# Engineering a nanobody against ArdA

The target is the antirestriction protein ArdA from Gammaproteobacteria: MPNHDRFECQTAIDSDAILHYEGFPGNMASECHINWAWVEGFRRARDEGFRRARDEGCEEAYRLWVDDTGETDFDTFRDAWWGEADSEEAFAVEFVSDTGLLADVPETVALYFDYEAYARDLFLDSFTFIDGHVFRR

The starting nanobody, numbered sequentially along its chain, is: EVQLVESGGGVVQPGRSLRLSCAASGFTMGRRRMSWVRQAPGKGLEWIGDILSGSSPSYNPSLKSLVTISRDDSTNTLYLQMNSLRAEDTAIYYCAKGPLRDLDLGALWGKGTLVTVSS

All structures here are modelled, and every effect on binding is a prediction rather than a measurement.

## CDR2 and the charged contacts

The first variant is p.Leu52Asn/p.Gly54Phe/p.Ser58Asn/p.Ala107Gly. In the binder's CDR2, Leu52 rests against target Cys58 and Trp81, and Ser58 grazes target Glu56 and Arg78; the other two residues have no stable partner. The prediction is that these edits greatly weaken binding. No reliable pose emerges. Placing a polar amide against a nonpolar patch may contribute, but the four effects cannot be separated.

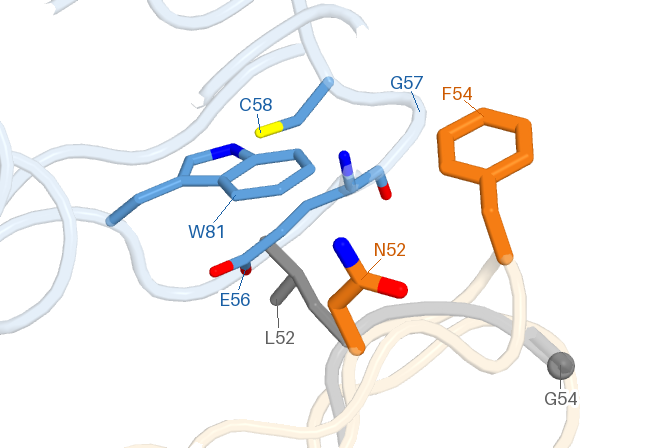
Edits p.Gly54Phe/p.Leu52Asn are laid onto the earlier pose, with old side chains gray, new ones orange, and target Glu56, Gly57, Cys58 and Trp81 blue. The close-ups each come from a single predicted structure, whose polar contacts are dashed; the discussion ignores those that don't recur across predictions.

In CDR3, p.Lys97Arg replaces a lysine that lies against target Glu94 and Asp98 and forms salt bridges with both. The thing to know about this edit is that it weakens the predicted interaction. The model cannot place the variant with confidence. Since the charge is preserved, the broad guanidinium group probably fits this site less well than lysine's compact amine.

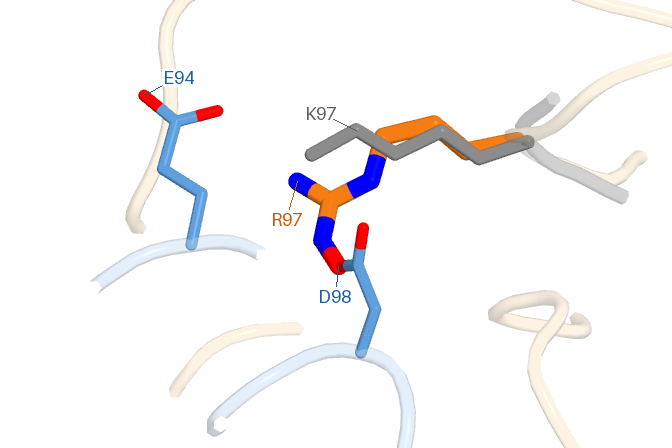
Edit p.Lys97Arg is shown with target Glu94 and Asp98.

Variant p.Arg31Tyr/p.Leu52Phe/p.Pro99Gly/p.Arg101Asn spans all three binder loops. Arg31 and Arg101 form salt bridges with target Asp86 and Asp79, respectively; Leu52 meets target Cys58 and Trp81, and Pro99 meets target Asp79 and Trp82. Put simply, the binder is expected to stick far less tightly. There is no dependable pose to inspect, though removing two salt bridges while loosening CDR3 with glycine is a plausible cause.

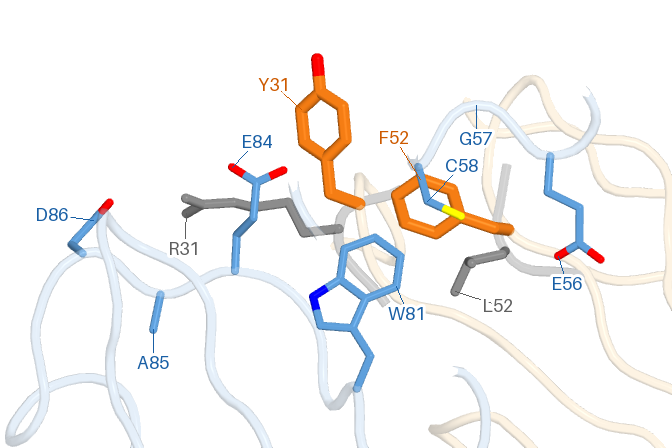
Edits p.Arg31Tyr/p.Leu52Phe are laid onto the earlier pose near target Cys58, Trp81, Glu84 and Asp86.

Edit p.Arg101Ile changes only the binder arginine that leans on target Asp79 and pairs with its charge. Relative to the running best, still the starting design, predicted binding is about unchanged, and the edit is not kept. Isoleucine still touches that aspartate, although binder Pro99 no longer does, and binder Arg31 gains a backbone hydrogen bond with target Glu84. The lost salt bridge appears dispensable.

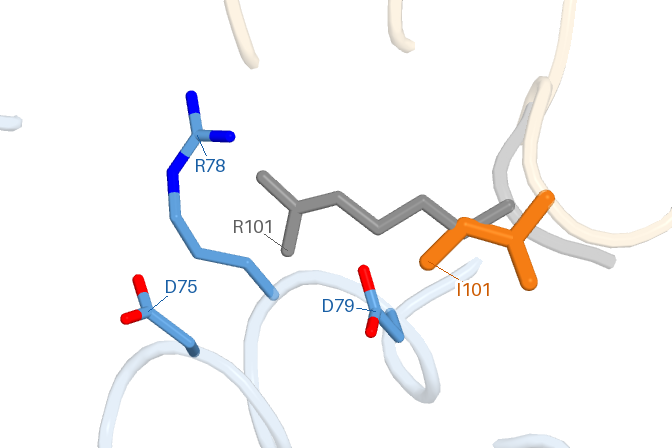
Edit p.Arg101Ile is shown with target Asp75, Arg78 and Asp79.

Edit p.Asp50Tyr replaces the CDR2 aspartate that pairs with target Arg78. If it is made, the binder is predicted to bind worse. No convincing pose results. Tyrosine is both neutral and bulky, so lost charge pairing, crowding or both could be responsible.

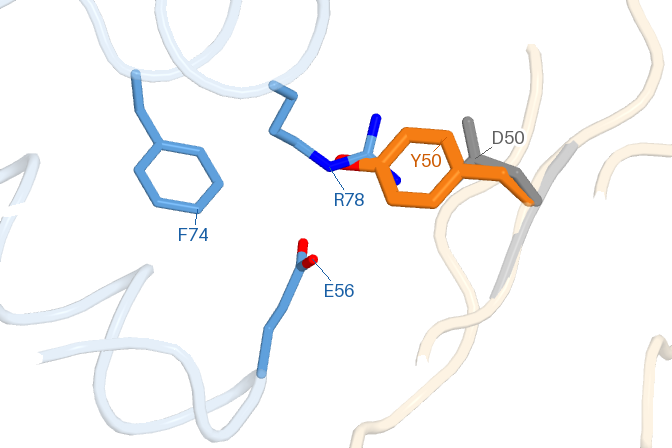
Edit p.Asp50Tyr is laid onto the earlier pose near target Glu56, Phe74 and Arg78.

## The loops around target Trp81 and Trp82

Edit p.Ala107Gly removes a methyl group from a CDR3 residue with no lasting target contact. The expectation from modelling is that it strengthens binding, and this variant becomes the running best. Glycine only brushes target Asp98, so contacts explain little; added backbone freedom may help the loop settle. The first variant contains this same edit, which shows how a group of changes can hide a useful one.

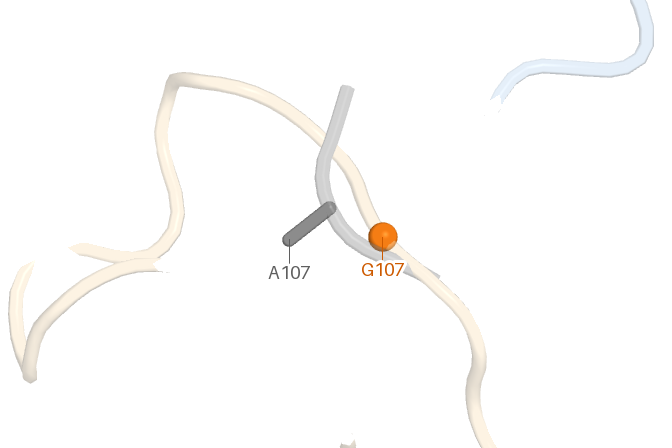
Edit p.Ala107Gly is shown with no target residue near enough to draw.

Variant p.Pro57Thr/p.Gly106Leu alters one residue in CDR2 and one in CDR3, neither in steady contact with the target. What matters about this pair is that it strengthens the computed interaction, so both edits carry forward. Binder Leu106 now lies against target Trp82, a contact that binder Leu105 gives up, while Thr57 skims target Arg78. Binder Arg32 reaches target Phe91, and binder Ser53 and Ser55 gain hydrogen bonds to target Glu84 and the Glu56 backbone, though binder Lys97 loses its packing against target Glu94. Covering an aromatic ring with leucine is a plausible benefit, but neither edit is tested alone.

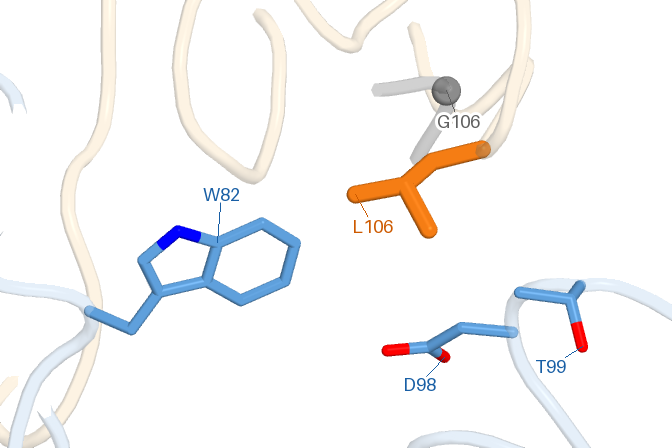
Edit p.Gly106Leu is shown with target Trp82, Asp98 and Thr99.

Next comes p.Asp50Asn/p.Leu52Phe/p.Ser55Gly/p.Arg101Lys. Binder Asp50 and Arg101 pair with target Arg78 and Asp79, Leu52 now rests on target Arg78 and Trp81, and Ser55 hydrogen-bonds to the target's Glu56 backbone. In short, these edits make the modelled binder stick much less tightly. It adopts a different pose, with Phe52 against target Thr99, Gly100 and Ala103 and the other edited residues lacking steady partners. Disturbing three CDR2 contacts at once may undo that loop's hold.

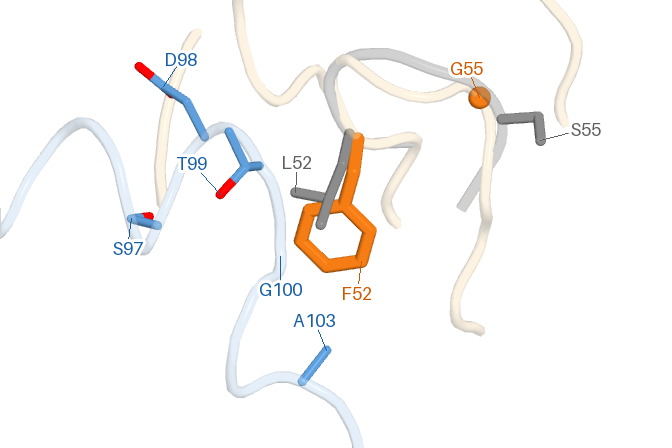
Edits p.Leu52Phe/p.Ser55Gly are shown near target Thr99, Gly100 and Ala103, with the old binder laid onto the new pose.

Variant p.Arg101Pro/p.Leu105Tyr replaces the CDR3 arginine paired with target Asp79 and a leucine that currently has no stable partner. Against the running best, computed binding stays about level, and neither edit is retained. Proline makes no lasting contact, while tyrosine meets target Trp82, Asp98 and Thr99. The gain and loss may cancel, or both may matter little.

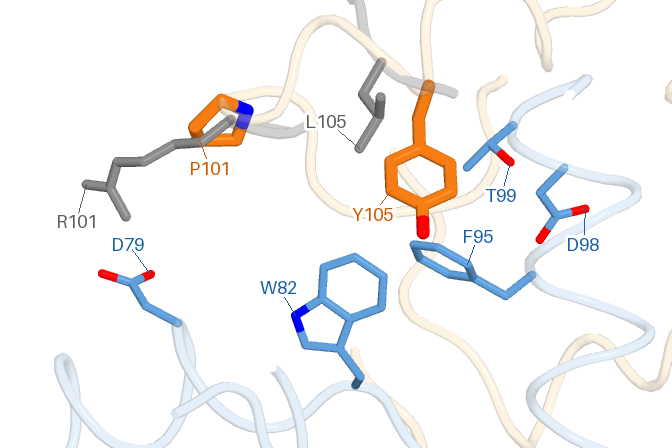
Edits p.Leu105Tyr/p.Arg101Pro are shown with target Asp79, Trp82, Asp98 and Thr99.

## CDR1 and CDR2 along target Glu84 and Glu56

Variant p.Arg31Lys/p.Arg32Tyr/p.Leu52Ile/p.Pro99Val changes two CDR1 arginines, both hydrogen-bonded to the backbone of target Glu84. Binder Arg31 also pairs with target Asp86, while Arg32 pairs with target Glu94 and touches target Phe91. Binder Leu52 contacts target Arg78 and Trp81, and Pro99 contacts target Trp82. With these edits made, the binder is predicted to bind better, and all four enter the running best.

Binder Lys31 keeps the backbone bond and packing with target Glu84 but lacks the salt bridge. Tyr32 hydrogen-bonds to target Glu94, Ile52 adds target Phe77 to its contacts, and Val99 has no steady partner. Elsewhere, binder Arg33 bonds to the target's Trp81 backbone, and binder Leu100 and Leu105 meet target Arg136 and Trp82, respectively. Binder Ser53 loses its bond to target Glu84, and Lys97 its salt bridge to target Glu94. Better shape fit may outweigh the lost charge pairs, although no single edit can take the credit.

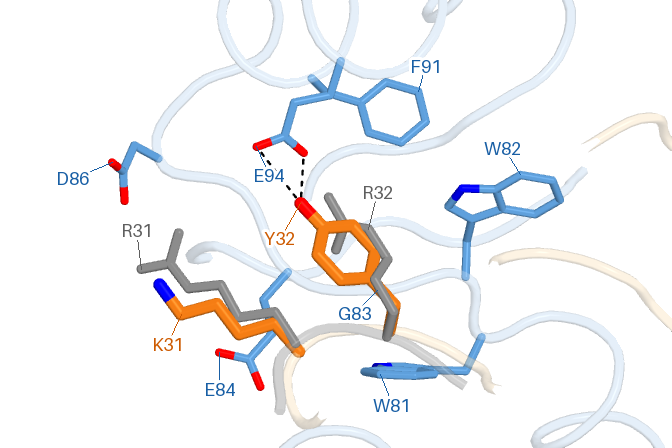
Edits p.Arg32Tyr/p.Arg31Lys are shown with target Trp82, Glu84, Asp86, Phe91 and Glu94.

Variant p.Lys31Leu/p.Leu105Tyr replaces the binder lysine lying along target Glu84 and the leucine touching target Trp82. The prediction is that the pair sharply weakens binding. The pose shifts, neither new residue holds a contact, and binder Ser55 loses its bond to the target's Glu56 backbone. Because Tyr105 is tolerated in an earlier variant, suspicion falls on removing a positive charge beside an acidic strand, but the backgrounds differ.

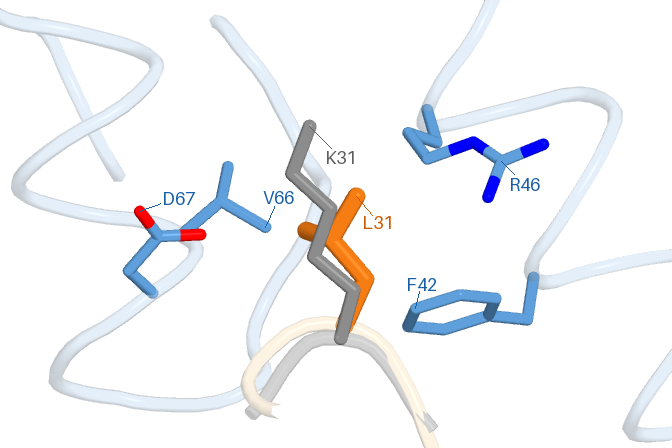
Edit p.Lys31Leu is shown near target Phe42, Arg46, Val66 and Asp67, with the old binder laid onto the new pose.

Edit p.Ser56Lys changes a CDR2 serine that nestles against target Glu56 and hydrogen-bonds to both it and target Arg78. The thing to know here is that the predicted interaction becomes much weaker. The model finds no trustworthy pose. A long, positive side chain probably cannot reproduce the short hydroxyl's bonds, and the target arginine may repel it.

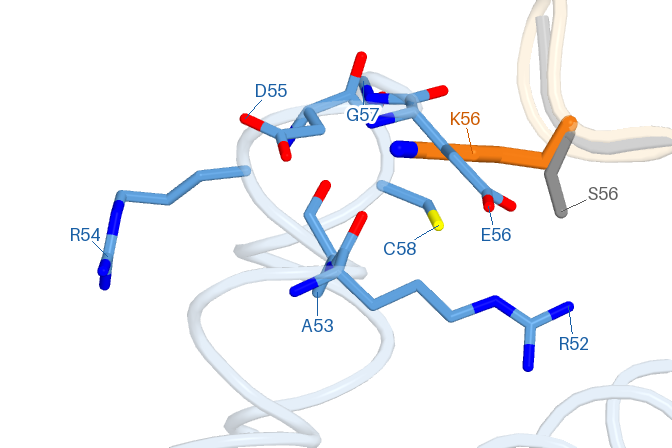
Edit p.Ser56Lys is laid onto the earlier pose near target Arg54, Asp55, Glu56 and Cys58.

## CDR3 and CDR1 around target Trp82, Glu94 and Arg136

Edit p.Leu105Asn puts a polar amide where the binder's leucine touches target Trp82. Put simply, the binder is expected to stick about as before, and the edit is not adopted. Asparagine has no stable partner, which suggests that the leucine's contact contributes little.

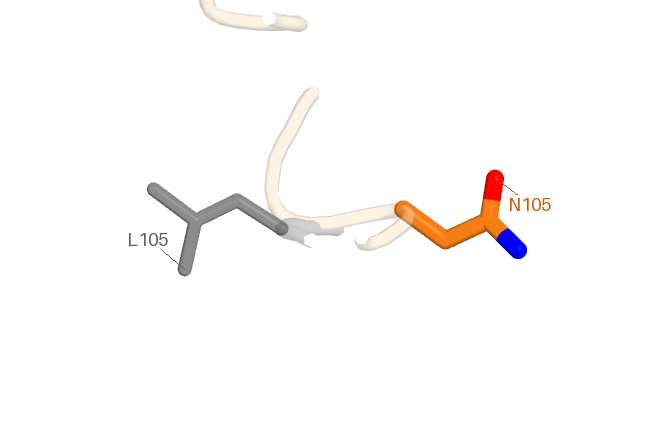
Edit p.Leu105Asn is shown with the old binder laid onto the new pose and no target residue near enough to draw.

In p.Tyr32Arg/p.Thr57Arg, the outgoing tyrosine hydrogen-bonds to target Glu94, and the threonine lightly touches target Arg78. Relative to the running best, predicted binding deteriorates. Binder Arg32 lies against target Trp82, bonds to the target's Glu84 backbone and forms a salt bridge with target Glu94, as binder Lys97 again does. Binder Arg57 only grazes target Glu56 and Arg78, Ser53 regains target Glu84, and Leu105 leaves target Trp82. These contacts do not explain the decline; the new charge pairs may fail to repay the cost of shedding water.

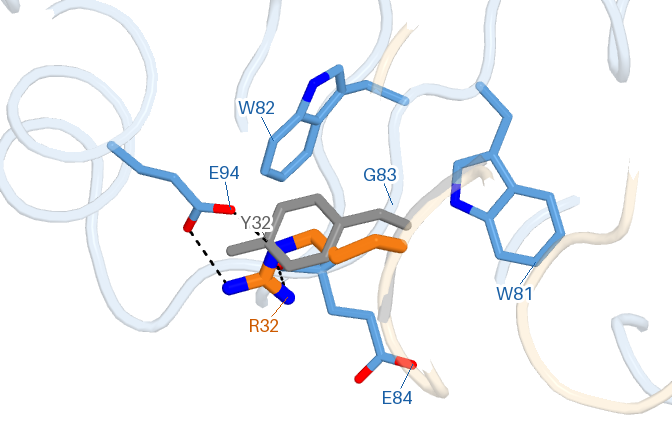
Edit p.Tyr32Arg is shown with target Trp82, Glu84 and Glu94.

Edit p.Gly98Lys adds a long side chain to a CDR3 glycine in faint contact with target Trp82. If it is made, the binder is expected to bind far worse. The complex cannot be modelled reliably. There may be no room beside the target's aromatic residues, or the loop may need a backbone shape that glycine allows.

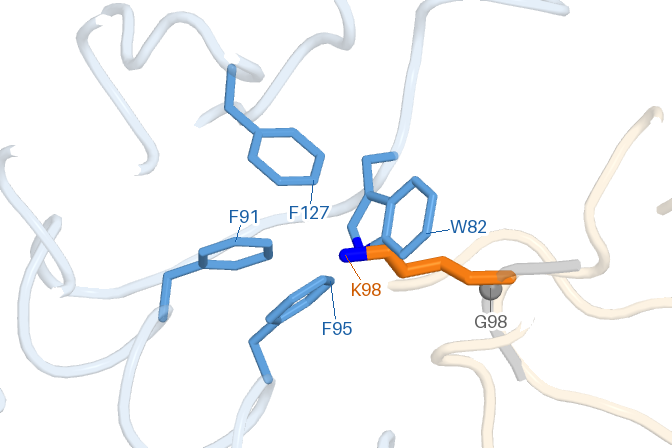
Edit p.Gly98Lys is laid onto the earlier pose near target Trp82, Phe91, Phe95 and Phe127.

Variant p.Tyr32Arg/p.Leu100Val replaces the tyrosine bonded to target Glu94 and the CDR3 leucine resting on target Arg136. The model's estimate is that the pair greatly weakens binding. Binder Arg32 bonds to the target's Glu84 backbone and, like binder Lys97, pairs with target Glu94. Binder Val100 and Arg101 press against target Asp79. Again the contacts give no clear explanation. Both variants that restore Arg32 fall behind, which points toward tyrosine here, although each carries a second edit.

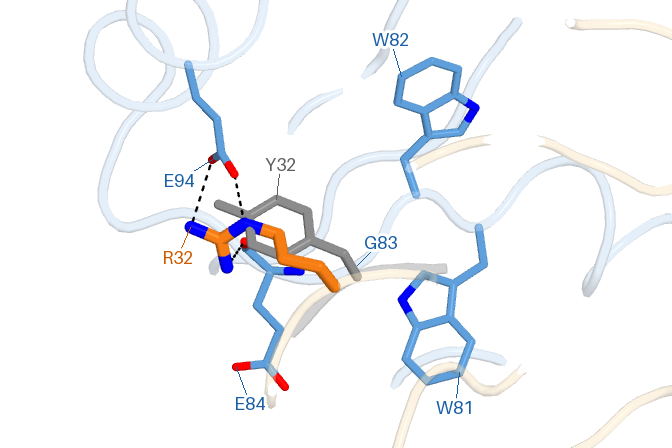
Edit p.Tyr32Arg is shown with target Trp81, Trp82, Gly83, Glu84 and Glu94.

Edit p.Leu100Gly removes the binder side chain that touches target Arg136. The point to note is that it strengthens the predicted interaction, giving a new running best. Glycine has no steady contact itself, but binder Tyr32 now packs against target Glu94, Lys97 recovers its salt bridge to that glutamate, and Leu106 reaches target Phe95. Binder Ser55 loses its side-chain bond to the target's Glu56 backbone, and Leu105 leaves target Trp82. A more flexible CDR3 may seat its neighbours better, a freedom that branched valine would not offer.

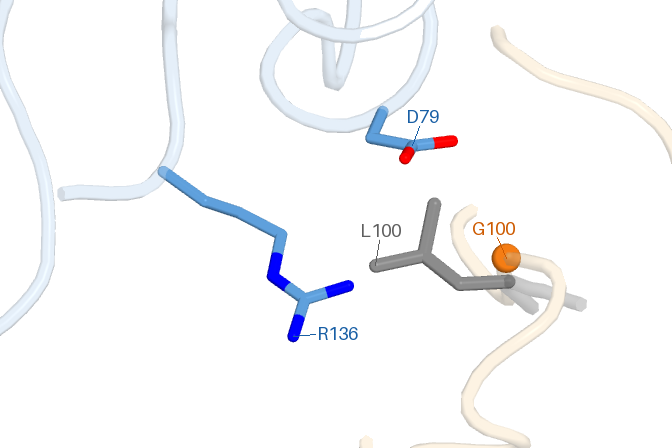
Edit p.Leu100Gly is shown with target Asp79 and Arg136.

## The whole interface

The overall best design carries p.Arg31Lys/p.Arg32Tyr/p.Leu52Ile/p.Pro57Thr/p.Pro99Val/p.Leu100Gly/p.Gly106Leu/p.Ala107Gly. Its interface is modelled with confidence, and it is predicted to bind far better than the starting design.

Its sequence is: EVQLVESGGGVVQPGRSLRLSCAASGFTMGKYRMSWVRQAPGKGLEWIGDIISGSSTSYNPSLKSLVTISRDDSTNTLYLQMNSLRAEDTAIYYCAKGVGRDLDLLGLWGKGTLVTVSS

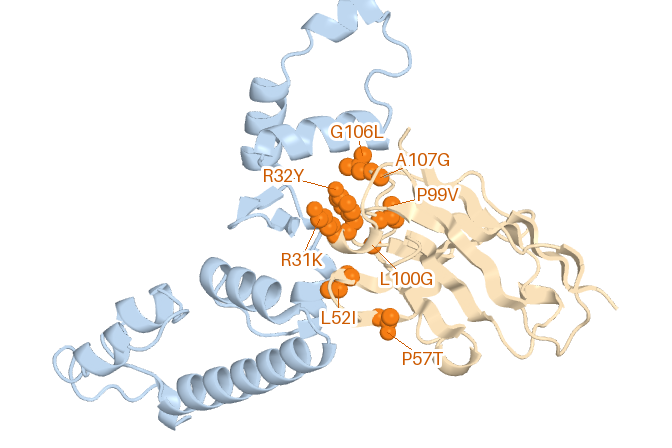
The final complex shows the target in pale blue and the binder in pale orange, with side chains that differ from the start as orange spheres.

The predictions favor a binder that fits closely around target Trp81 and Trp82, with selected charge pairs nearby. In CDR1, this means Lys31 along target Glu84, Arg33 bonded to the target backbone, and probably tyrosine at position 32, against target Trp82 and Glu94. In CDR2, it means acidic Asp50 facing target Arg78, an aliphatic residue at 52 against target Phe77 and Trp81, and small, polar Ser56 bonded to target Glu56 and Arg78.

In CDR3, the models favor Lys97 between target Glu94 and Asp98, nonpolar Leu106 against target Phe95, and glycine at 98, 100 and 107. Binder Asp102 and Asp104 pair with target Arg136 but are untested, while binder positions 101 and 105 tolerate some change.

The predictions argue against lysine at binder position 56 or 98, tyrosine at 50, arginine at 97 and, less certainly, neutral residues at 31 or asparagine or phenylalanine at 52. Extra salt bridges alone are a poor guide to predicted binding on this surface.